Antibody variants against a blue (type 1) copper domain-containing protein

Target sequence: MLFFIFHNFAKKTMKKVILFVVSLMLATSLAYAKKPHGPKAIEVKVSVGTQDGKMQFIPNNLTFKRGNYYKLVITNPSSVDHYFTSDALATHVFTRKVEVMDSKGETIAEIHGSIHDMELKPGVSVAWYFFPMTKGKNLKLYCHKKGHEAHGMVGTIDIVGSLK

Starting antibody Fv, numbered sequentially along each chain: VH: QVQLVQSGAEVKKPGASVKVSCKAFGYTFTDNFIHWVRQAPGQGLEWVGWIDPENGNTNYAQKFQGRVTMTRDTSISTAYMELSRLRSDDTAVYYCARGDLTYLLLDIWGQGTMVTVSS VL: DIQMTQSPSSVSASVGDRVTIACRASESLNNLLNWYQQRPGKAPQLLIYAASNLESGVPSRFSGSGSGTDFTLTINSLQPEDFATYYCQQGLSLWLTFGGGTKLEIK

Predicted structure:
């Protein structure tokens, strides 16, 4: 009788301690979850080339707000190799990563560092995650595949302090 | 001195295939696209497709998808166009032409290859 | 596809005449429009590129103009060798398209 009562009391006390620790860990986890790990990335899409064979960026003007977190999805829907080239964008942003995606949208490679130039083969997509750090207007975007820039495959990038 | 020289005329029966060659002279073959353009008797110019000799990438007009294959052999500076399941309305002169990427113009044309499809 | 419409489909003219041939695109090409001359039994030859630039060796009696969707080829003082078929071609898309052609015949 006494041994059985002591054993059940210890089990009840252990359950109360475990429940309290779990509740405290959940409360502290919720408190840490209230601190942002960074905003969700704002998705922006651009194509290099078109499915119908035009050598263009679509859109050919991109605008980013300094301090926001962007996911720039760059896709080549065409049958021709194209570059996304901007030395100025590369030097005006902090790049978190570039993800290379397969045809199902799954990440197959991840690249870190400052990215000045990307060549996309037909059907390829990449996602460039970055924070704009420095304002700039009319930052050059172009394709340096032979003949493409001269054809008019150019664009501009603005990094502004506010979107108004 | 820059020129494109095509293979000779072909006579084929319906359902057959034809392969036309286009040999480049006087320039670096891999620097330019090769386009294929056909012209039925008394008719206008019809674009068939292009090949990039550098990497072998191709693009075909929708009308020819599934029936045309364009290839090249860079060791002999030669482009090829093969058209399968021939029918009488494929009777035409087939031209190869050198294209640029600045203006998408065709500055050098082969002499043309007459392909006649008759039963 | 970018559709190209040429007019007229044929024109009769005399040596020394001035002839104008029109080409219309289904969408704006900016200035990316090329012209070809095809003499009977011959391959086409590049005549004018980017709307108004004469290819090397093309006589100055040929001129091109236009932008956007409407383009013209003008031949001043026709010569016997100018009786041929003329084609426009859009240079905006790698999916090349040609106009239907304009046959220039001796009157």
């Amino acid at each position: 009788m006494l041994f059985f009562i002591f054993h059940n009391f210890a089990k009840k006390t252990m359950k109360k301690v475990i429940l309290f620790v779990v509740s405290l860990m959940l409360a502290t986890s919720l408190a840490y979850a209230k601190k942002p790990h960074g905003p969700k990335a704002i998705e922006v899409k651009v194509s290099v080339g078109t499915q119908d064979g035009k050598m263009q960026f679509i859109p050919n003007n991109l605008t980013f707000k300094r301090g926001n977190y962007y996911k720039l999805v760059i896709t080549n829907p065409s049958s021709v190799d194209h570059y996304f080239t901007s030395d100025a964008l590369a030097t005006h942003v902090f790049t978190r990563k570039v993800e290379v995606m397969d045809s199902k949208g799954e990440t197959i490679a991840e690249i870190h560092g400052s990215i000045h130039d990307m060549e996309l083969k037909p059907g390829v997509s990449v996602a460039w995650y970055f924070f704009p750090m420095t304002k700039g207007k009319n930052l050059k975007l172009y394709c340096h595949k032979k003949g493409h820039e001269a054809h008019g495959m150019v664009g501009t990038i603005d990094i502004v302090g506010s979107l108004k | 001195q820059v020129q494109l020289v095509q293979s000779g005329a072909e006579v084929k029966k319906p359902g057959a295939s034809v392969k036309v060659s286009c040999k480049a002279f006087g320039y670096t073959f891999t620097d330019n696209f090769i386009h294929w353009v056909r012209q039925a008797p008394g008719q206008g110019l019809e674009w068939v497709g292009w090949i990039d000799p550098e990497n072998g990438n191709t693009n075909y007009a929708q009308k020819f998808q599934g029936r045309v294959t364009m290839t090249r052999d860079t060791s002999i500076s030669t482009a090829y166009m093969e058209l399968s399941r021939l029918r009488s309305d494929d009777t035409a002169v087939y031209y190869c032409a050198r294209g640029d990427l600045t203006y998408l113009l065709l500055d050098i044309w082969g002499q043309g290859t007459m392909v006649t499809v008759s039963s | 596809d970018i559709q190209m419409t040429q007019s007229p489909s044929s024109v009769s003219a005399s040596v020394g005449d001035r002839v104008t041939i029109a080409c219309r695109a289904s969408e704006s090409l900016n200035n990316l429009l090329n012209w070809y001359q095809q003499r009977p039994g011959k391959a086409p030859q590049l005549l004018i590129y980017a709307a108004s630039n004469l290819e090397s060796g093309v006589p100055s009696r040929f001129s091109g103009s236009g932008s956007g969707t409407d383009f013209t080829l003008t031949i001043n003082s026709l010569q016997p060798e100018d009786f041929a078929t003329y084609y426009c071609q859009q240079g905006l898309s790698l999916w090349l398209t040609f106009g239907g052609g304009t046959k220039l015949e001796i009157k």

All structures and binding changes here are computed predictions, not measurements.

1. Problem: Would VH L104E/VL L92I tighten or loosen the starting design's grip on the target? Solution: Loosen it greatly, the model predicts. VH L104 rests against target M55 and H151, while VL L92 lies against target K54. The candidate has no reliable pose. A charge probably suits the greasy spot beside methionine poorly, but either change could be responsible.

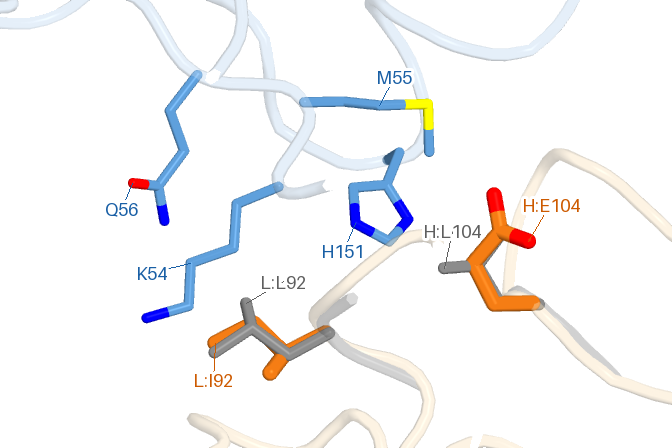
VH L104E/VL L92I overlaid on the earlier pose, with old side chains gray, new ones orange, and target K54, M55, Q56 and H151 blue. Only one of the repeated predictions is pictured each time, with dashes for its possible hydrogen bonds; the text follows the consensus of the predictions, so the two can differ.

2. Problem: Would VH T102E/VL L32N outcompete the working design? Solution: No, it is predicted to lose badly. VH T102 touches target A150 and makes a backbone hydrogen bond to target H151, which VL L32 also leans on. The candidate cannot be placed with confidence. Making both side chains more polar may spoil the packing around this helix.

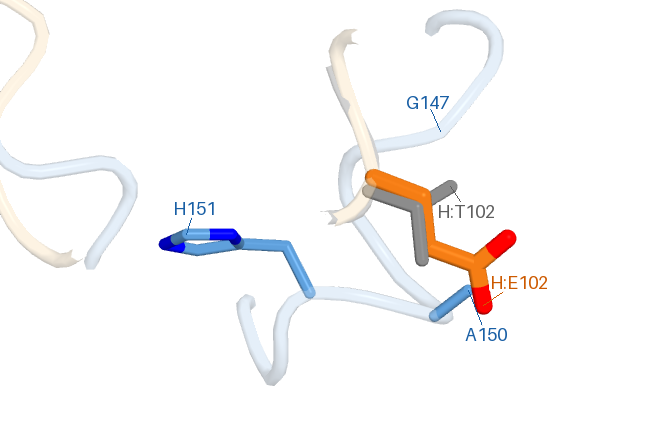
VH T102E overlaid on the earlier pose, near target G147, A150 and H151.

3. Problem: Does VH Y103T/VL W95T make this a weaker binder? Solution: No, a far stronger one in the model. VH position 103 only grazes target H151, before and after. VL W95 lay against target Q51 and D52, whereas the smaller threonine hydrogen-bonds to the D52 backbone, which may suit this polar loop better. Both changes enter the working design.

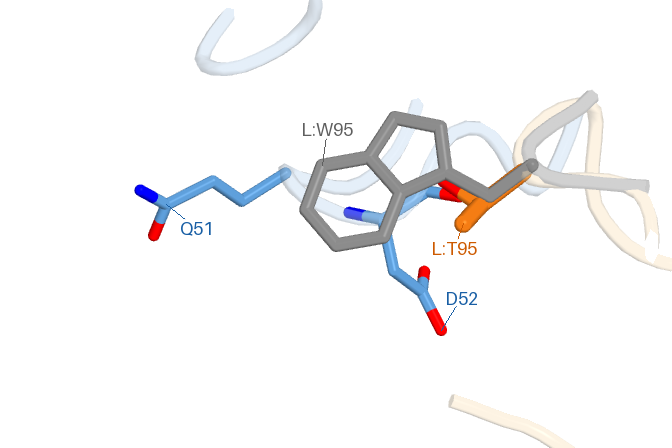
VL W95T beside target Q51 and D52.

4. Problem: Would VL T95W tighten or loosen the grip? Solution: The predicted grip loosens sharply. Restoring tryptophan removes the hydroxyl available to the backbone of target D52, and no dependable pose emerges. Because VH T103 is still present, this isolates VL position 95: in this background, threonine is much preferred.

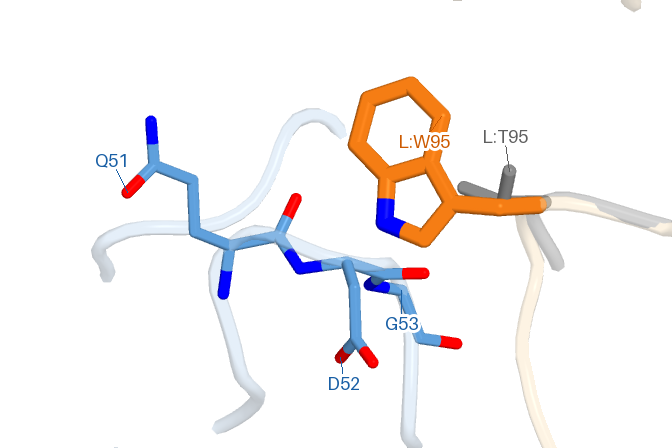
VL T95W overlaid on the earlier pose, near target Q51, D52 and G53.

5. Problem: Would VL E55Q outcompete the working design? Solution: Yes, it is predicted to. Neither side chain at this CDR-L2 position keeps a steady hold on the target. The change removes a negative charge, but the contacts do not explain the gain. VL E55Q joins the working design.

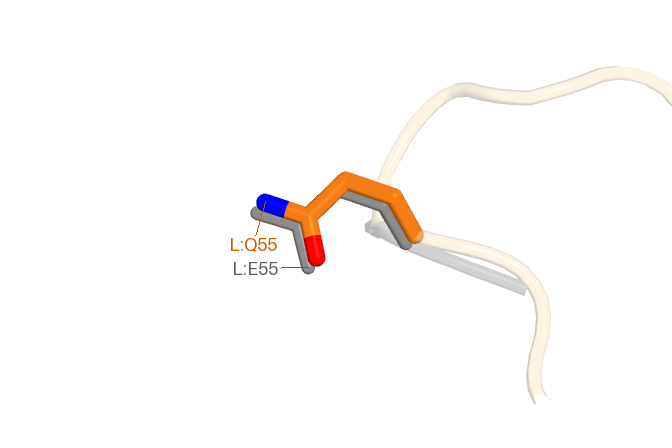
VL E55Q, with no target residue close enough to draw.

6. Problem: Does VL L94V weaken binding? Solution: Yes, predicted binding is much weaker. Valine keeps leucine's backbone hydrogen bond and packing with target G53, and adds contact with target V80. Elsewhere, VL G91 gains a backbone bond to target H151, but VH L101 and T102 lose theirs, and VH L101 leaves target M55. The shorter, beta-branched side chain may shift the antibody at CDR-H3's expense.

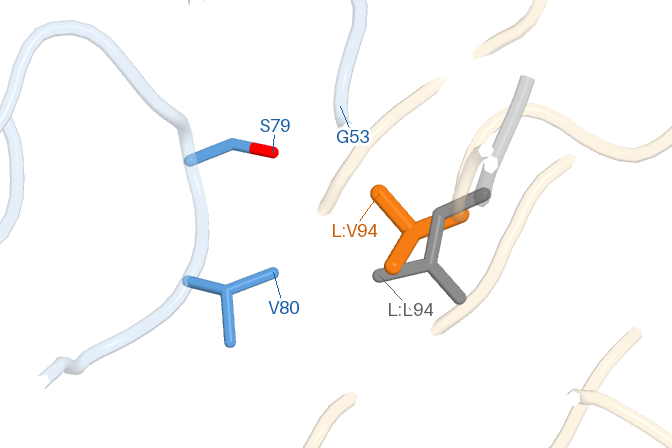
VL L94V with target G53, S79 and V80.

7. Problem: Would VL L32R tighten or loosen the grip? Solution: Loosen it, according to the model. Arginine lies against target H151 as leucine did, and adds a hydrogen bond to its backbone. That bond may not repay the cost of confining a flexible, charged side chain and taking it partly out of water.

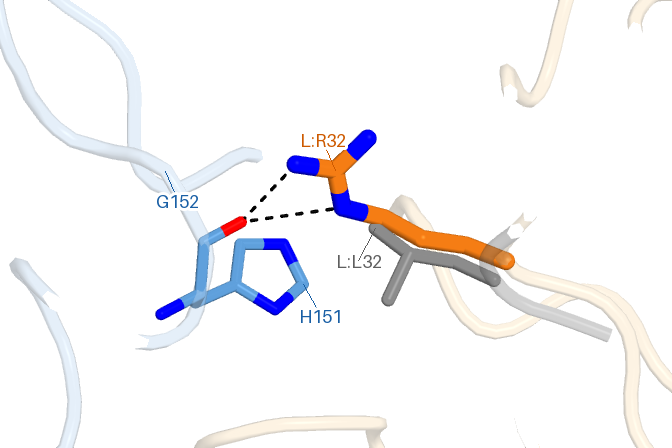
VL L32R beside target H151 and G152.

8. Problem: Would VH L104A/VL G91Q outcompete the working design? Solution: No, it is expected to fall far behind. Alanine gives up leucine's packing against target M55 and H151. VL Q91 gains a backbone bond to that histidine, but VH L101 loses its own, along with its M55 contact, and VH T102 leaves target A150. This pair alone cannot show which change is responsible.

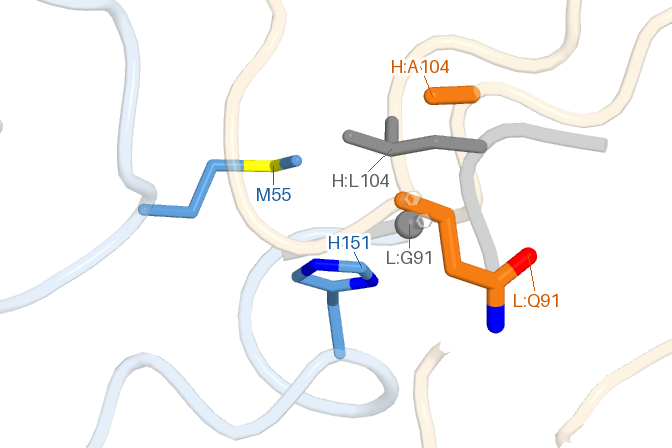
VH L104A/VL G91Q with target M55 and H151.

9. Problem: Does VL G91Q alone make a weaker binder? Solution: Yes, far weaker by prediction, even with VH L104 intact. Glycine only brushed target H151, and glutamine makes a backbone bond to it. However, VH L101 loses its hold on target M55, H148 and H151. Having no side chain at VL position 91 probably leaves room for CDR-H3 to settle.

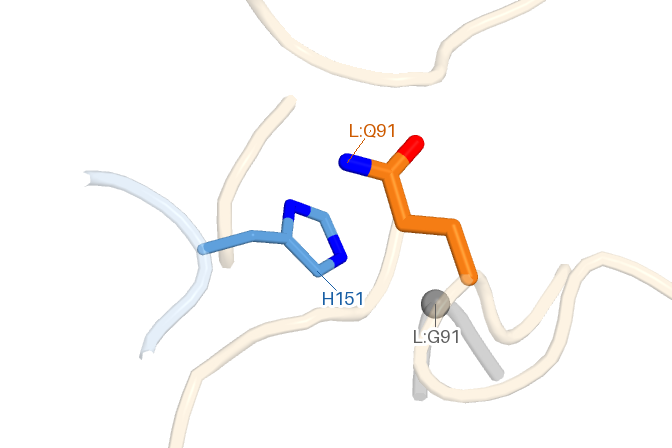
VL G91Q beside target H151.

10. Problem: Would VH D31P tighten or loosen the grip? Solution: Likely neither, the model suggests. Aspartate and proline both just skim target K146 from CDR-H1. VH L101 loses its backbone bond to target H151 at no evident cost, so that bond alone may be dispensable. The working design keeps VH D31.

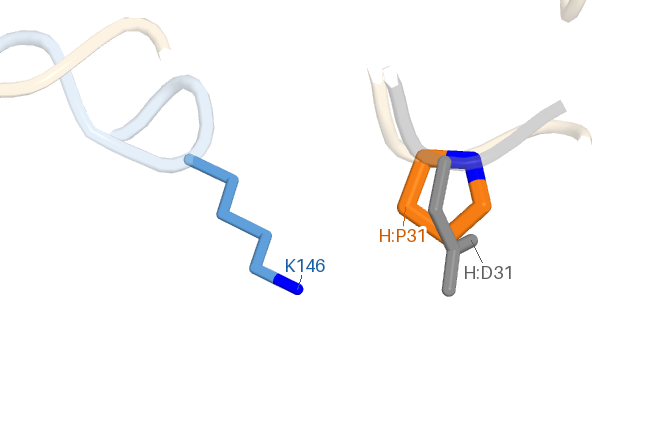
VH D31P near target K146.

11. Problem: Would VH L101G/T102A outcompete the working design? Solution: No, it is predicted to lose. Glycine gives up leucine's packing against target M55 and H148 and its bond to H151. Alanine keeps threonine's backbone bond to target H151, but touches G147 instead of A150. VL L94 also loses packing against target G53. A new salt bridge from VH E54 to target K145 apparently cannot compensate.

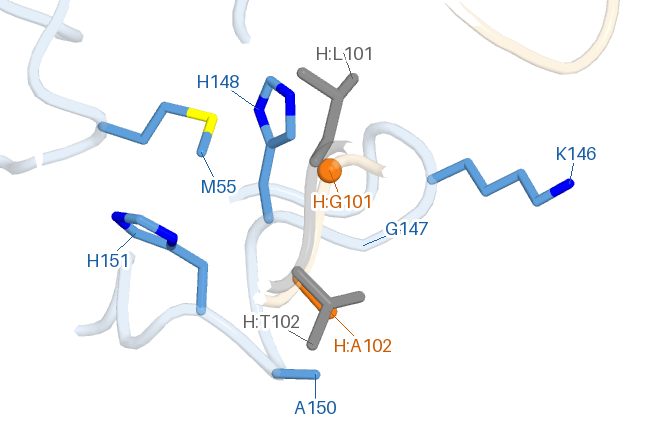
VH L101G/T102A with target M55, G147, H148, A150 and H151.

12. Problem: Does VL S93L weaken binding? Solution: Yes, the computed loss is large. Serine hydrogen-bonds to the backbone of target D52, which leucine's bulkier, nonpolar side chain cannot do. That is a plausible cause, though the candidate yields no trustworthy pose to check it against.

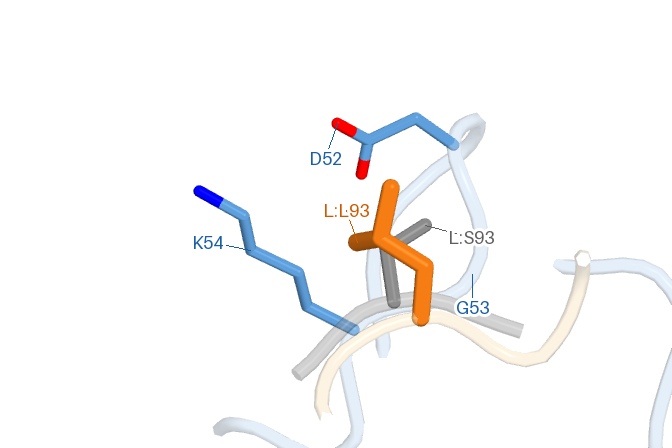
VL S93L overlaid on the earlier pose, near target D52, G53 and K54.

13. Problem: Would VH L101I tighten or loosen the grip? Solution: Probably neither, as predicted binding is about the same. Isoleucine preserves the contacts with target M55, H148 and H151 and also reaches G147, while VL L32 slips off H151. Either aliphatic side chain seems to fit. The working design keeps leucine.

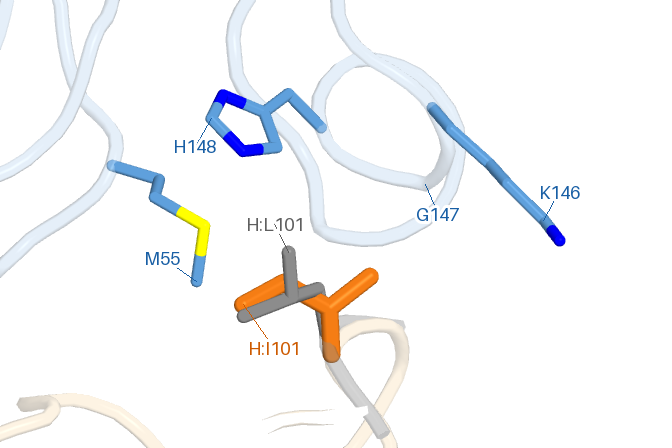
VH L101I with target M55, K146, G147 and H148.

14. Problem: Would VH T102S/VL L92W outcompete the working design? Solution: No, the model puts it behind. Serine, lacking threonine's methyl group, loses the contact with target A150 and the bond to H151. Tryptophan covers target K54 and Q56 but drops leucine's backbone bond to H151. Target M55 now meets VL L94 instead of VH L101. Either change may contribute.

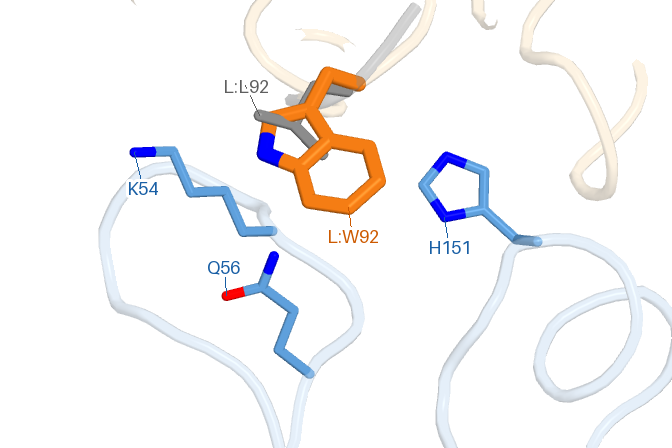
VL L92W with target K54, Q56 and H151.

15. Problem: Does VH T102D make a weaker binder? Solution: Yes, it is predicted to be weaker. Aspartate only skirts the target, giving up threonine's packing against A150 and backbone bond to H151. This single change suggests that the spot prefers a small, partly nonpolar side chain to a charged one.

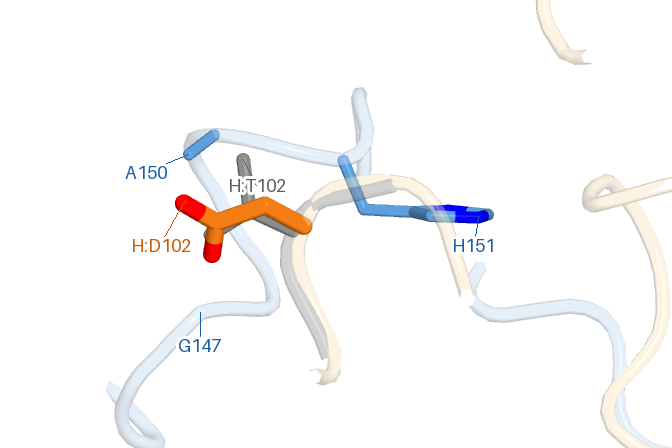
VH T102D near target G147, A150 and H151.

16. Problem: Would VH N55R/L101Y tighten or loosen the grip? Solution: The modelled grip is much looser. Arginine turns a glancing contact with target D81 into a salt bridge. Tyrosine, though, lies against target K146 and G147 rather than M55 and H148, and both VH positions 101 and 102 lose their bonds to target H151. VH T102 also leaves target A150. The ring may be too large for leucine's place, but it is not tested alone.

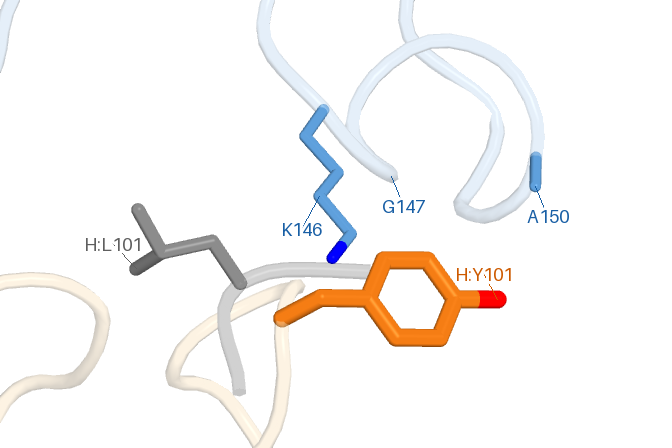
VH L101Y near target K146, G147 and A150, with the old binder overlaid on the new pose.

17. Problem: Would VH T58R/VL L94D outcompete the working design? Solution: No, it is expected to lose by a wide margin. VH T58 hardly reaches target S79, whereas VL L94 sits against target G53, bonded backbone to backbone. Putting a charge there seems the likelier cause, but with paired changes and no reliable pose, that remains a guess.

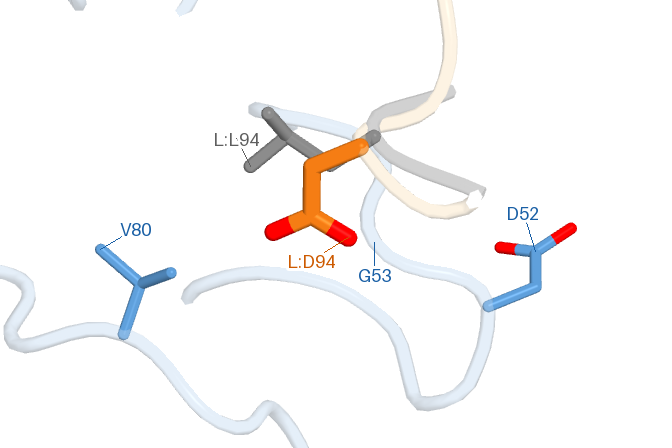
VL L94D near target D52, G53 and V80.

The best design in the series is candidate 5, which carries VH Y103T and VL E55Q/W95T and is predicted to bind far better than the start.

Its sequence: VH: QVQLVQSGAEVKKPGASVKVSCKAFGYTFTDNFIHWVRQAPGQGLEWVGWIDPENGNTNYAQKFQGRVTMTRDTSISTAYMELSRLRSDDTAVYYCARGDLTTLLLDIWGQGTMVTVSS VL: DIQMTQSPSSVSASVGDRVTIACRASESLNNLLNWYQQRPGKAPQLLIYAASNLQSGVPSRFSGSGSGTDFTLTINSLQPEDFATYYCQQGLSLTLTFGGGTKLEIK

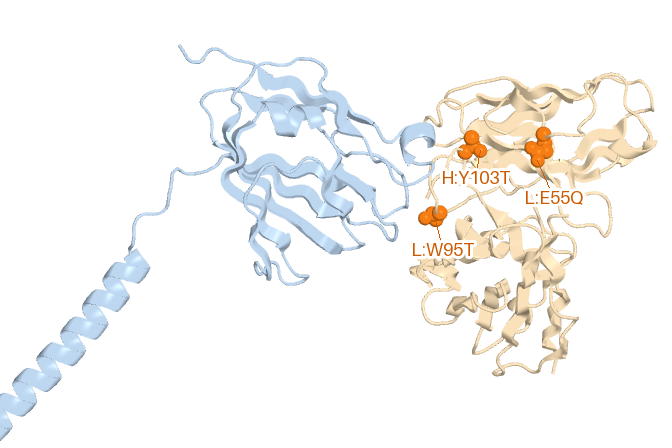
The final complex, with the target pale blue, the binder pale orange, and side chains that differ from the start as orange spheres.

So what does this target want from a binder? Along its D52 to K54 loop, the predictions favor small hydroxyl side chains, VL S93 and T95, that bond to the target backbone. They also favor leucine at VL position 94, where even valine fares much worse. VL L92 and the salt bridge from VL E27 hold target K54. Away from the contacts, glutamine is preferred to glutamate at VL position 55, for reasons that remain unclear.

Around target M55, H148, A150 and H151, the predictions favor moderate, mostly nonpolar side chains: leucine or isoleucine at VH position 101, along with VH T102, VH L104 and VL L32. Glycine is preferred at VL position 91. VH W50 and N59 cover the target's S79 and V80 patch, though neither is varied.

The predictions argue against bulk at VL positions 91, 93 and 95, and against charge at VH position 102 or VL position 32. They also discourage trading established packing for a new hydrogen bond or salt bridge when that trade unseats CDR-H3.